Student: The target is a PqqD family protein from unclassified Bacteroidota.

Target sequence: MDKKYVRKKELLSSRMDNEIVMMHPESGKYFALNPVASRIWDLLETPHNLNELIEKLLKEFDVSEETCCKEVSAFLKEMSEKKLVVISEQG

Starting nanobody, numbered sequentially: QVQLQESGGGLVQAGGSLRLSCAASGRTFGINLMGWFRQAPGKEREFVAAVFWGSGSTYNADSVKGRFTISRDNAKNTVSLQMNSLKPEDTAVYYCAASTKAFTDLDNFQYWGQGTQVTVSS

Tutor: Every structure and every shift in binding here comes from computation, not experiment.

Student: The first design has S to N at position 57 in CDR2 and F to I at position 103 in CDR3. S57 touches target M16, while F103 lies against target F31, L33, F75, E78, M79 and K82. What happens?

Tutor: A large predicted gain, so this becomes the parent sequence. N57 hydrogen-bonds to target D17, E19 and the M16 backbone. I103 keeps target F75, E78 and M79, and binder K101 gains a salt bridge to E78. The amide plausibly suits that polar patch, but either edit could be responsible.

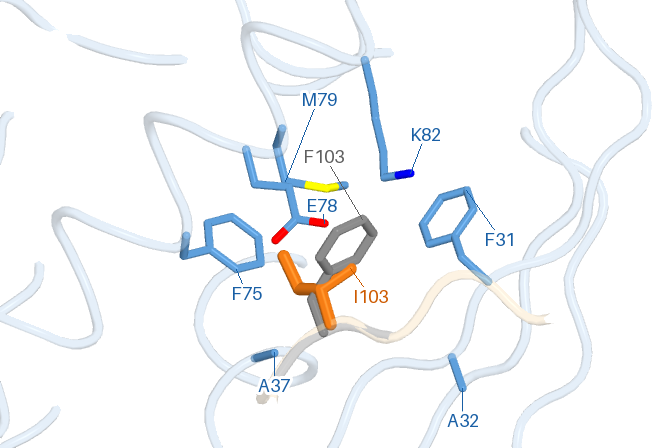
F to I at position 103 near target F75, E78 and M79, with the old side chain gray, the new orange and the target blue. Throughout, dashed lines are the polar contacts of just the one model drawn; the text counts only contacts that most of the models share.

Student: What about A to V at position 102 and T to S at position 104? Their backbones bond to target N34 and A32, respectively.

Tutor: No appreciable predicted change, so the parent sequence stays. Both backbone bonds survive, probably because they need no particular side chain. V102 adds contact with target N34, A37 and E71, without net benefit.

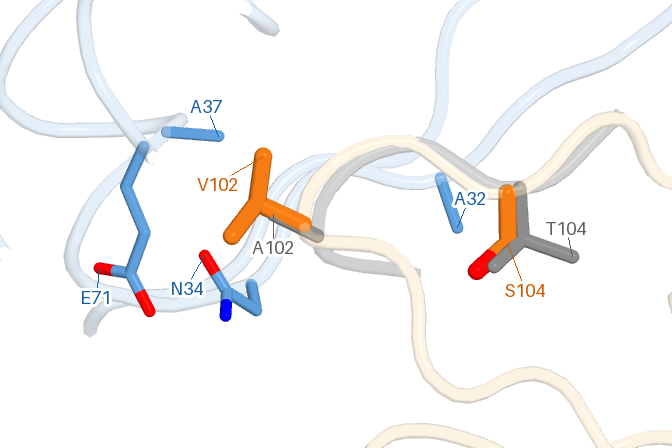
A to V at position 102 and T to S at position 104, near target A32 and N34.

Student: And F to L at position 52? This CDR2 ring rests on target M16, E19, V21 and A32.

Tutor: The design is far less likely to bind, by the model. L52 retains only V21, and binder N57 loses its bonds to target M16 and E19. The broad ring seems to fill this surface and steady its neighbors.

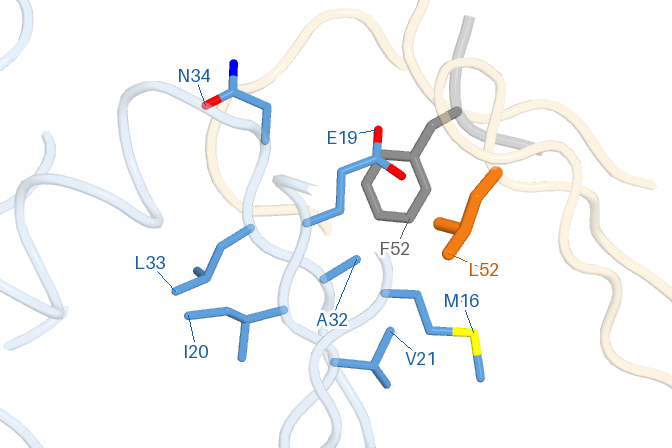
F to L at position 52, near target M16, E19, V21 and A32.

Student: Next is Y to R at position 59, where the tyrosine touches target V21.

Tutor: That brings a large predicted loss. R59 still reaches V21, but binder F52 loses target M16. A flexible, charged chain may support this hydrophobic cluster poorly.

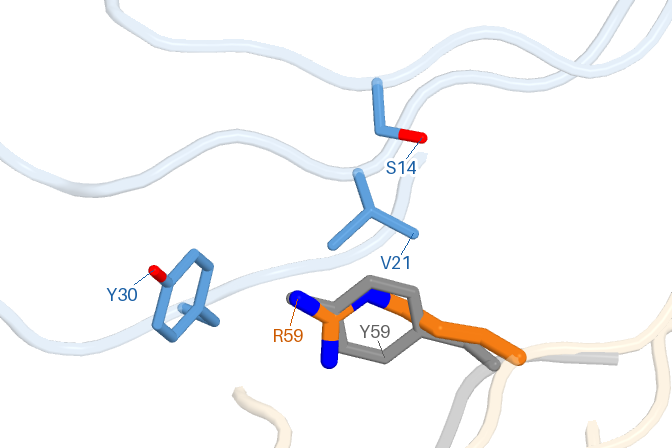
Y to R at position 59, near target S14, V21 and Y30.

Student: How about L to V at position 33 and D to P at position 105? Binder L33 grazes target A32, while D105 forms a salt bridge with target K82 and sits near the like-charged E78.

Tutor: The pair gives a predicted loss. V33 has no steady contact, P105 only brushes target Y30 and F31, and binder K101 loses its salt bridge. Removing the acid or stiffening CDR3 could be the cost, though V33 may contribute.

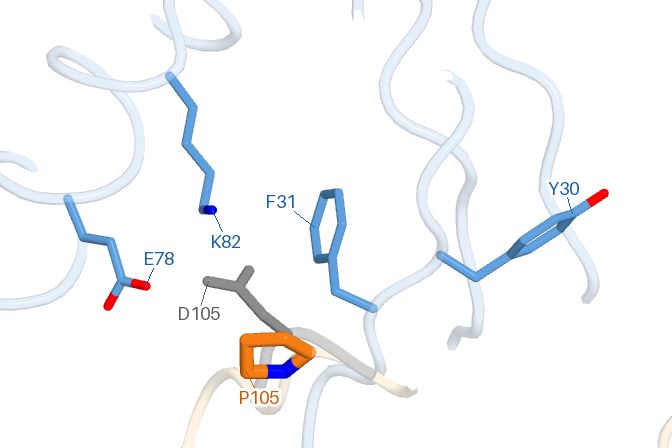
D to P at position 105, near target Y30, F31, E78 and K82.

Student: Now G to S at position 30 and A to M at position 102. Binder G30 has no steady contact, and A102 has its backbone bond to target N34.

Tutor: This design is more likely to bind, by the model, and becomes the parent sequence. S30 stays off the target, while M102 keeps the bond and lies against target N34, V36, E71 and F75. Its long hydrophobic reach is the likelier cause, though neither edit appears alone.

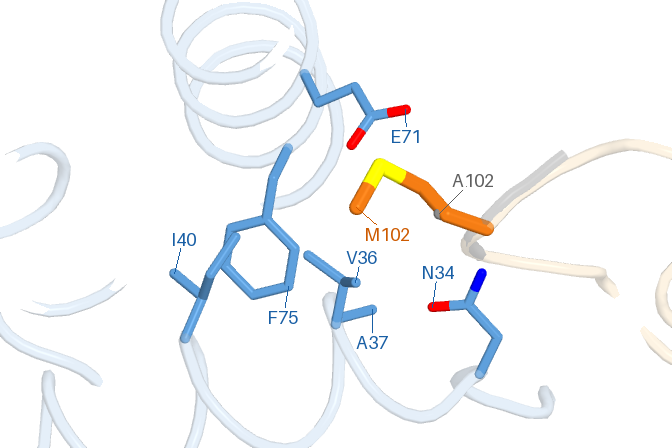
A to M at position 102, near target N34, V36, E71 and F75.

Student: What of Y to R at position 59 together with I to L at position 103? The old residues touch target V21 and target F75, E78 and M79, respectively.

Tutor: The predicted loss is large. R59 shifts to target Y30, and L103 adds target F31, L33 and K82. Since R59 is costly alone, leucine need not be at fault.

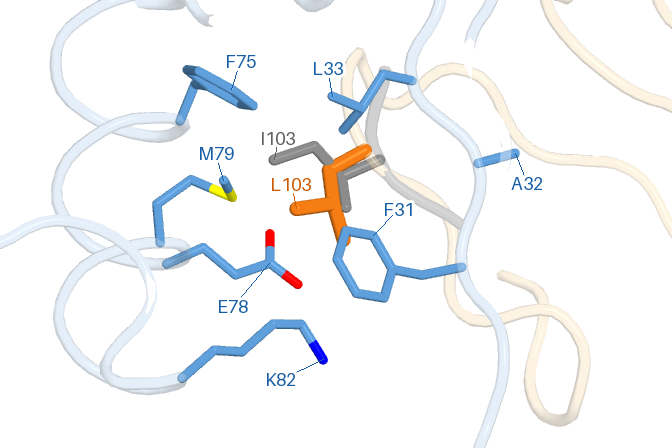
I to L at position 103, near target F31, L33, F75 and M79.

Student: And F to D at position 29, a CDR1 residue with no lasting target contact?

Tutor: Predicted binding is essentially unchanged, and the edit is dropped. D29 makes no steady contact either, which probably explains the indifference.

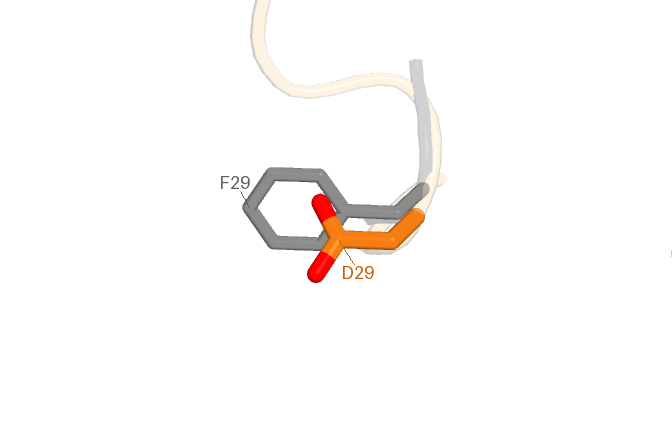
F to D at position 29, with no target residue close enough to draw.

Student: Then comes N to D at position 32 with K to R at position 101. Binder N32 touches target N34, and K101 pairs with target E78.

Tutor: By the model it is a draw, so the parent sequence stands. D32 hydrogen-bonds to N34, while R101 loses the salt bridge. The effects may cancel, or both may be small.

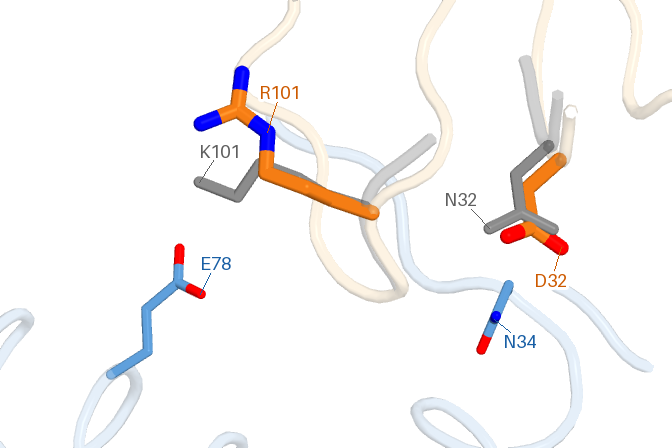
N to D at position 32 and K to R at position 101, near target N34 and E78.

Student: What if K to R at position 101 comes with F to N at position 52? That replaces the partner of target E78 and the ring on target M16, E19, V21 and A32.

Tutor: A large predicted loss follows. The model cannot place the nanobody reliably, so there are no contacts to read. I suspect the small, polar N52, given the result with leucine.

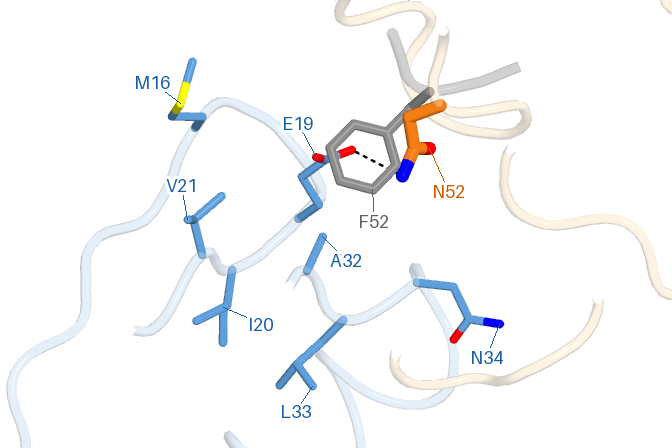
F to N at position 52, near target M16, E19, V21 and A32.

Student: How about F to M at position 52 and N to L at position 57? F52 covers that same patch, and N57 bonds to target M16, D17 and E19.

Tutor: The design is much less likely to bind, by the model. M52 keeps only target E19 and A32. L57 touches target R15, M16, I20 and V21, but its side chain cannot hydrogen-bond. Hydrophobic contact apparently cannot replace ring and amide together.

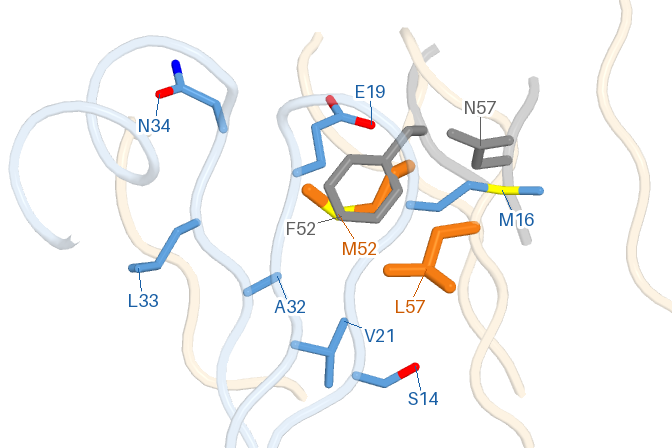
F to M at position 52 and N to L at position 57, near target M16, E19 and V21.

Student: And I to V at position 103, against target F75, E78 and M79?

Tutor: The prediction holds level, and isoleucine stays. V103 keeps those contacts and adds target F31 and L33, while binder M102 loses target F75. The site seems to accept either branched hydrophobic residue.

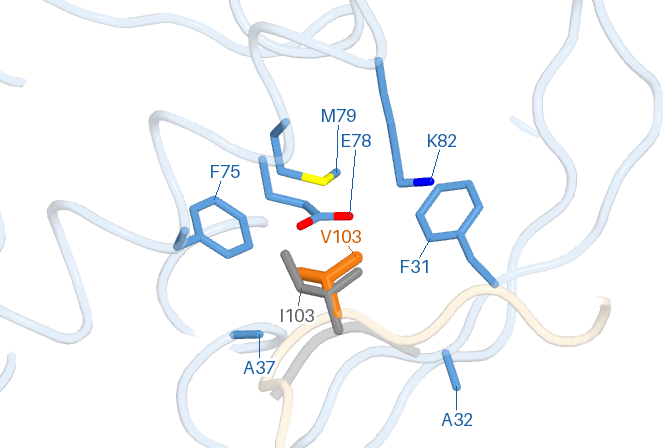
I to V at position 103, near target F31, F75, E78 and M79.

Student: Next are N to H at position 57 and T to G at position 104. N57 bonds to target M16, D17 and E19, and T104 to the backbone of target A32.

Tutor: Together they cause a large predicted loss, with no trustworthy docked structure. Histidine may fit the polar patch badly, or glycine may loosen CDR3.

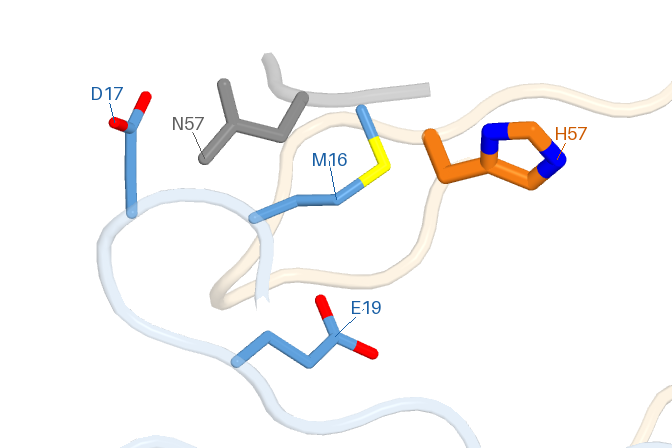
N to H at position 57, near target M16, D17 and E19.

Student: What about I to T at position 103 and D to R at position 105? I103 meets target F75, E78 and M79, and D105 pairs with target K82.

Tutor: This one is less likely to bind, by the model. T103 hydrogen-bonds to E78 but loses M79, R105 barely reaches K82, and binder K101 loses its salt bridge. Polarity at a hydrophobic site and the reversed charge are both plausible causes.

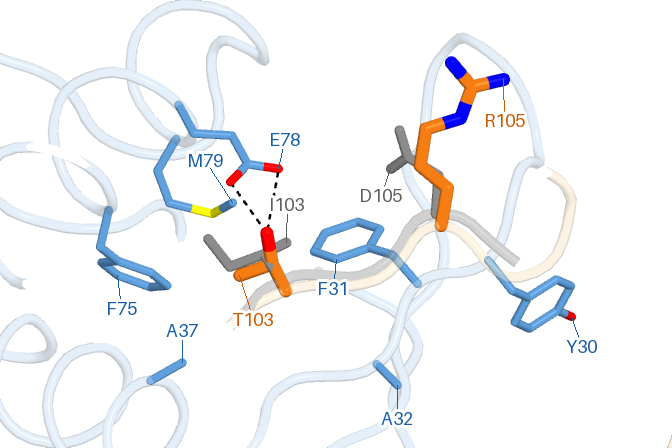
I to T at position 103 and D to R at position 105, near target F31, F75, E78 and M79.

Student: Now F to L at position 52, on the patch around target V21, with K to Y at position 101, the partner of target E78.

Tutor: The result is a large predicted loss, and the binding arrangement is too uncertain to interpret. L52 is damaging alone, so this says little about Y101.

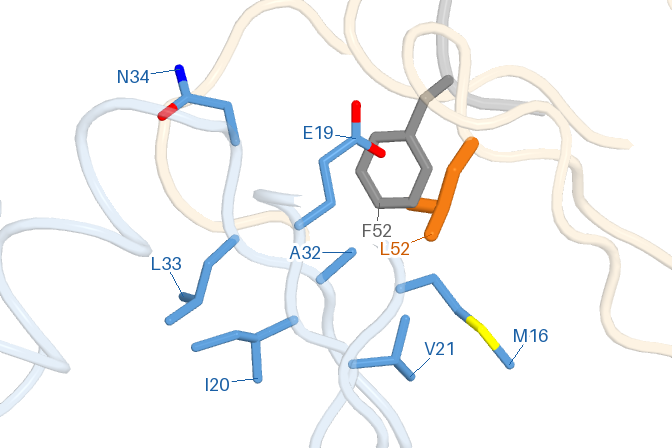
F to L at position 52, near target M16, E19, V21 and A32.

Student: And N to K at position 32 with L to V at position 106? Binder N32 touches target N34, while L106 lies on target Y30 and F31 and bonds to the Y30 backbone.

Tutor: Binding becomes far less likely, by the model. K32 only skims N34, and V106 keeps the same partners. The contacts don't explain a drop this big, and either edit could cause it.

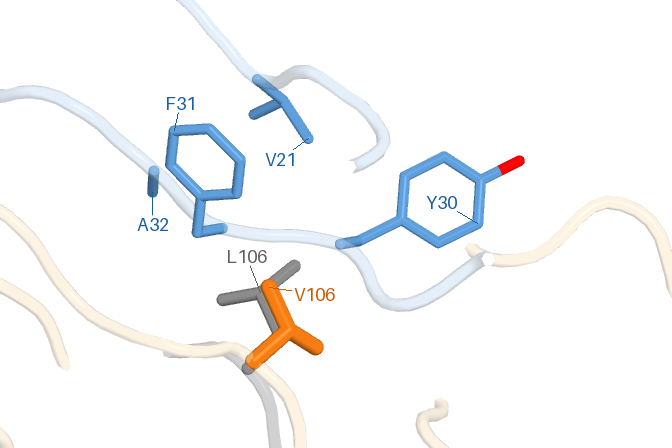
L to V at position 106, near target V21, Y30, F31 and A32.

Student: What about F to I at position 52 and Y to F at position 59? Both rings touch target V21, and F52 also meets M16, E19 and A32.

Tutor: They produce a large predicted loss. I52 holds only E19, while F59 keeps V21. The missing ring at 52 is the likelier cause, though the lost hydroxyl could matter.

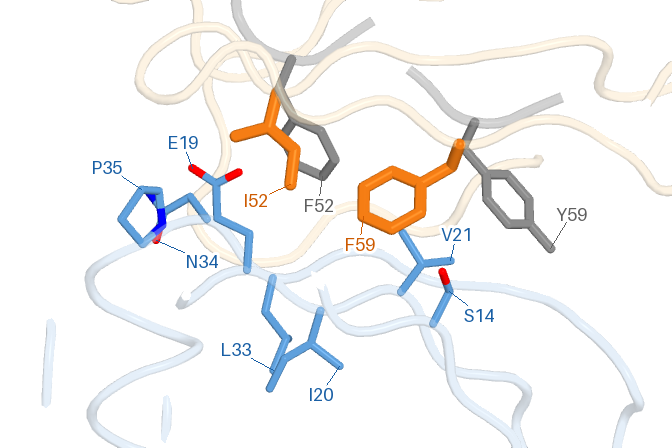
F to I at position 52 and Y to F at position 59, near target E19, I20 and V21.

Student: How does N to E at position 32 fare? The CDR1 asparagine rests against target N34.

Tutor: It gives a predicted gain and becomes the parent sequence. E32 keeps the contact and hydrogen-bonds to N34. D32 makes that bond too, without a net gain, so either glutamate's extra length helps or the accompanying R101 masks a benefit.

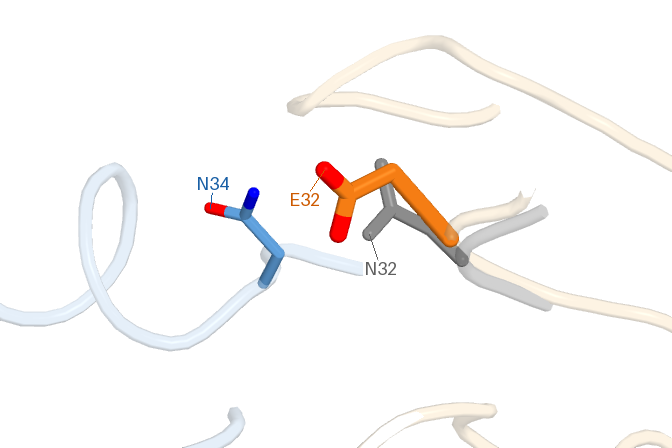
N to E at position 32, beside target N34.

Student: And S to V at position 55, where the CDR2 serine hydrogen-bonds to target E19?

Tutor: Here the predicted loss is large. V55 touches target D17 and E19, with a backbone hydrogen bond to E19, and binder F52 loses target M16. Replacing a hydroxyl with a hydrophobic branch probably suits these acids poorly.

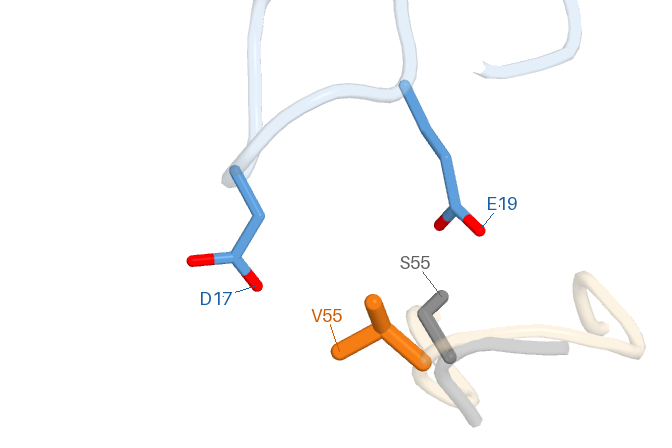
S to V at position 55, near target D17 and E19.

Student: Which design is best overall?

Tutor: The one carrying S30, E32, N57, M102 and I103, a large predicted gain over the start, with a confidently modelled interface.

Its sequence: QVQLQESGGGLVQAGGSLRLSCAASGRTFSIELMGWFRQAPGKEREFVAAVFWGSGNTYNADSVKGRFTISRDNAKNTVSLQMNSLKPEDTAVYYCAASTKMITDLDNFQYWGQGTQVTVSS

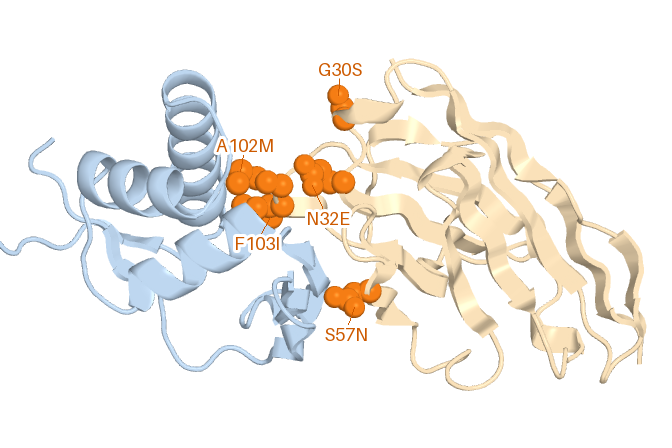
The whole final complex, target pale blue and binder pale orange, with side chains that differ from the start as orange spheres.

Student: So what does this target want from a binder?

Tutor: In CDR2, the predictions favor aromatic F52 and Y59 around target V21, with small, polar S55 and N57 bonding to the acidic patch at target E19. In CDR1, they favor E32 facing target N34.

In CDR3, the backbones of residues 102, 104 and 106 bond to target N34, A32 and Y30. The favored side chains are a long hydrophobic M102, isoleucine or valine at 103 against target F75 and M79, and an acidic D105 near target K82.

The predictions argue against losing the ring at 52, arginine at 59 and valine at 55. Replacing N57, D105 or L106, or using K32, T103 or G104, also looks risky, although that evidence comes only from paired edits.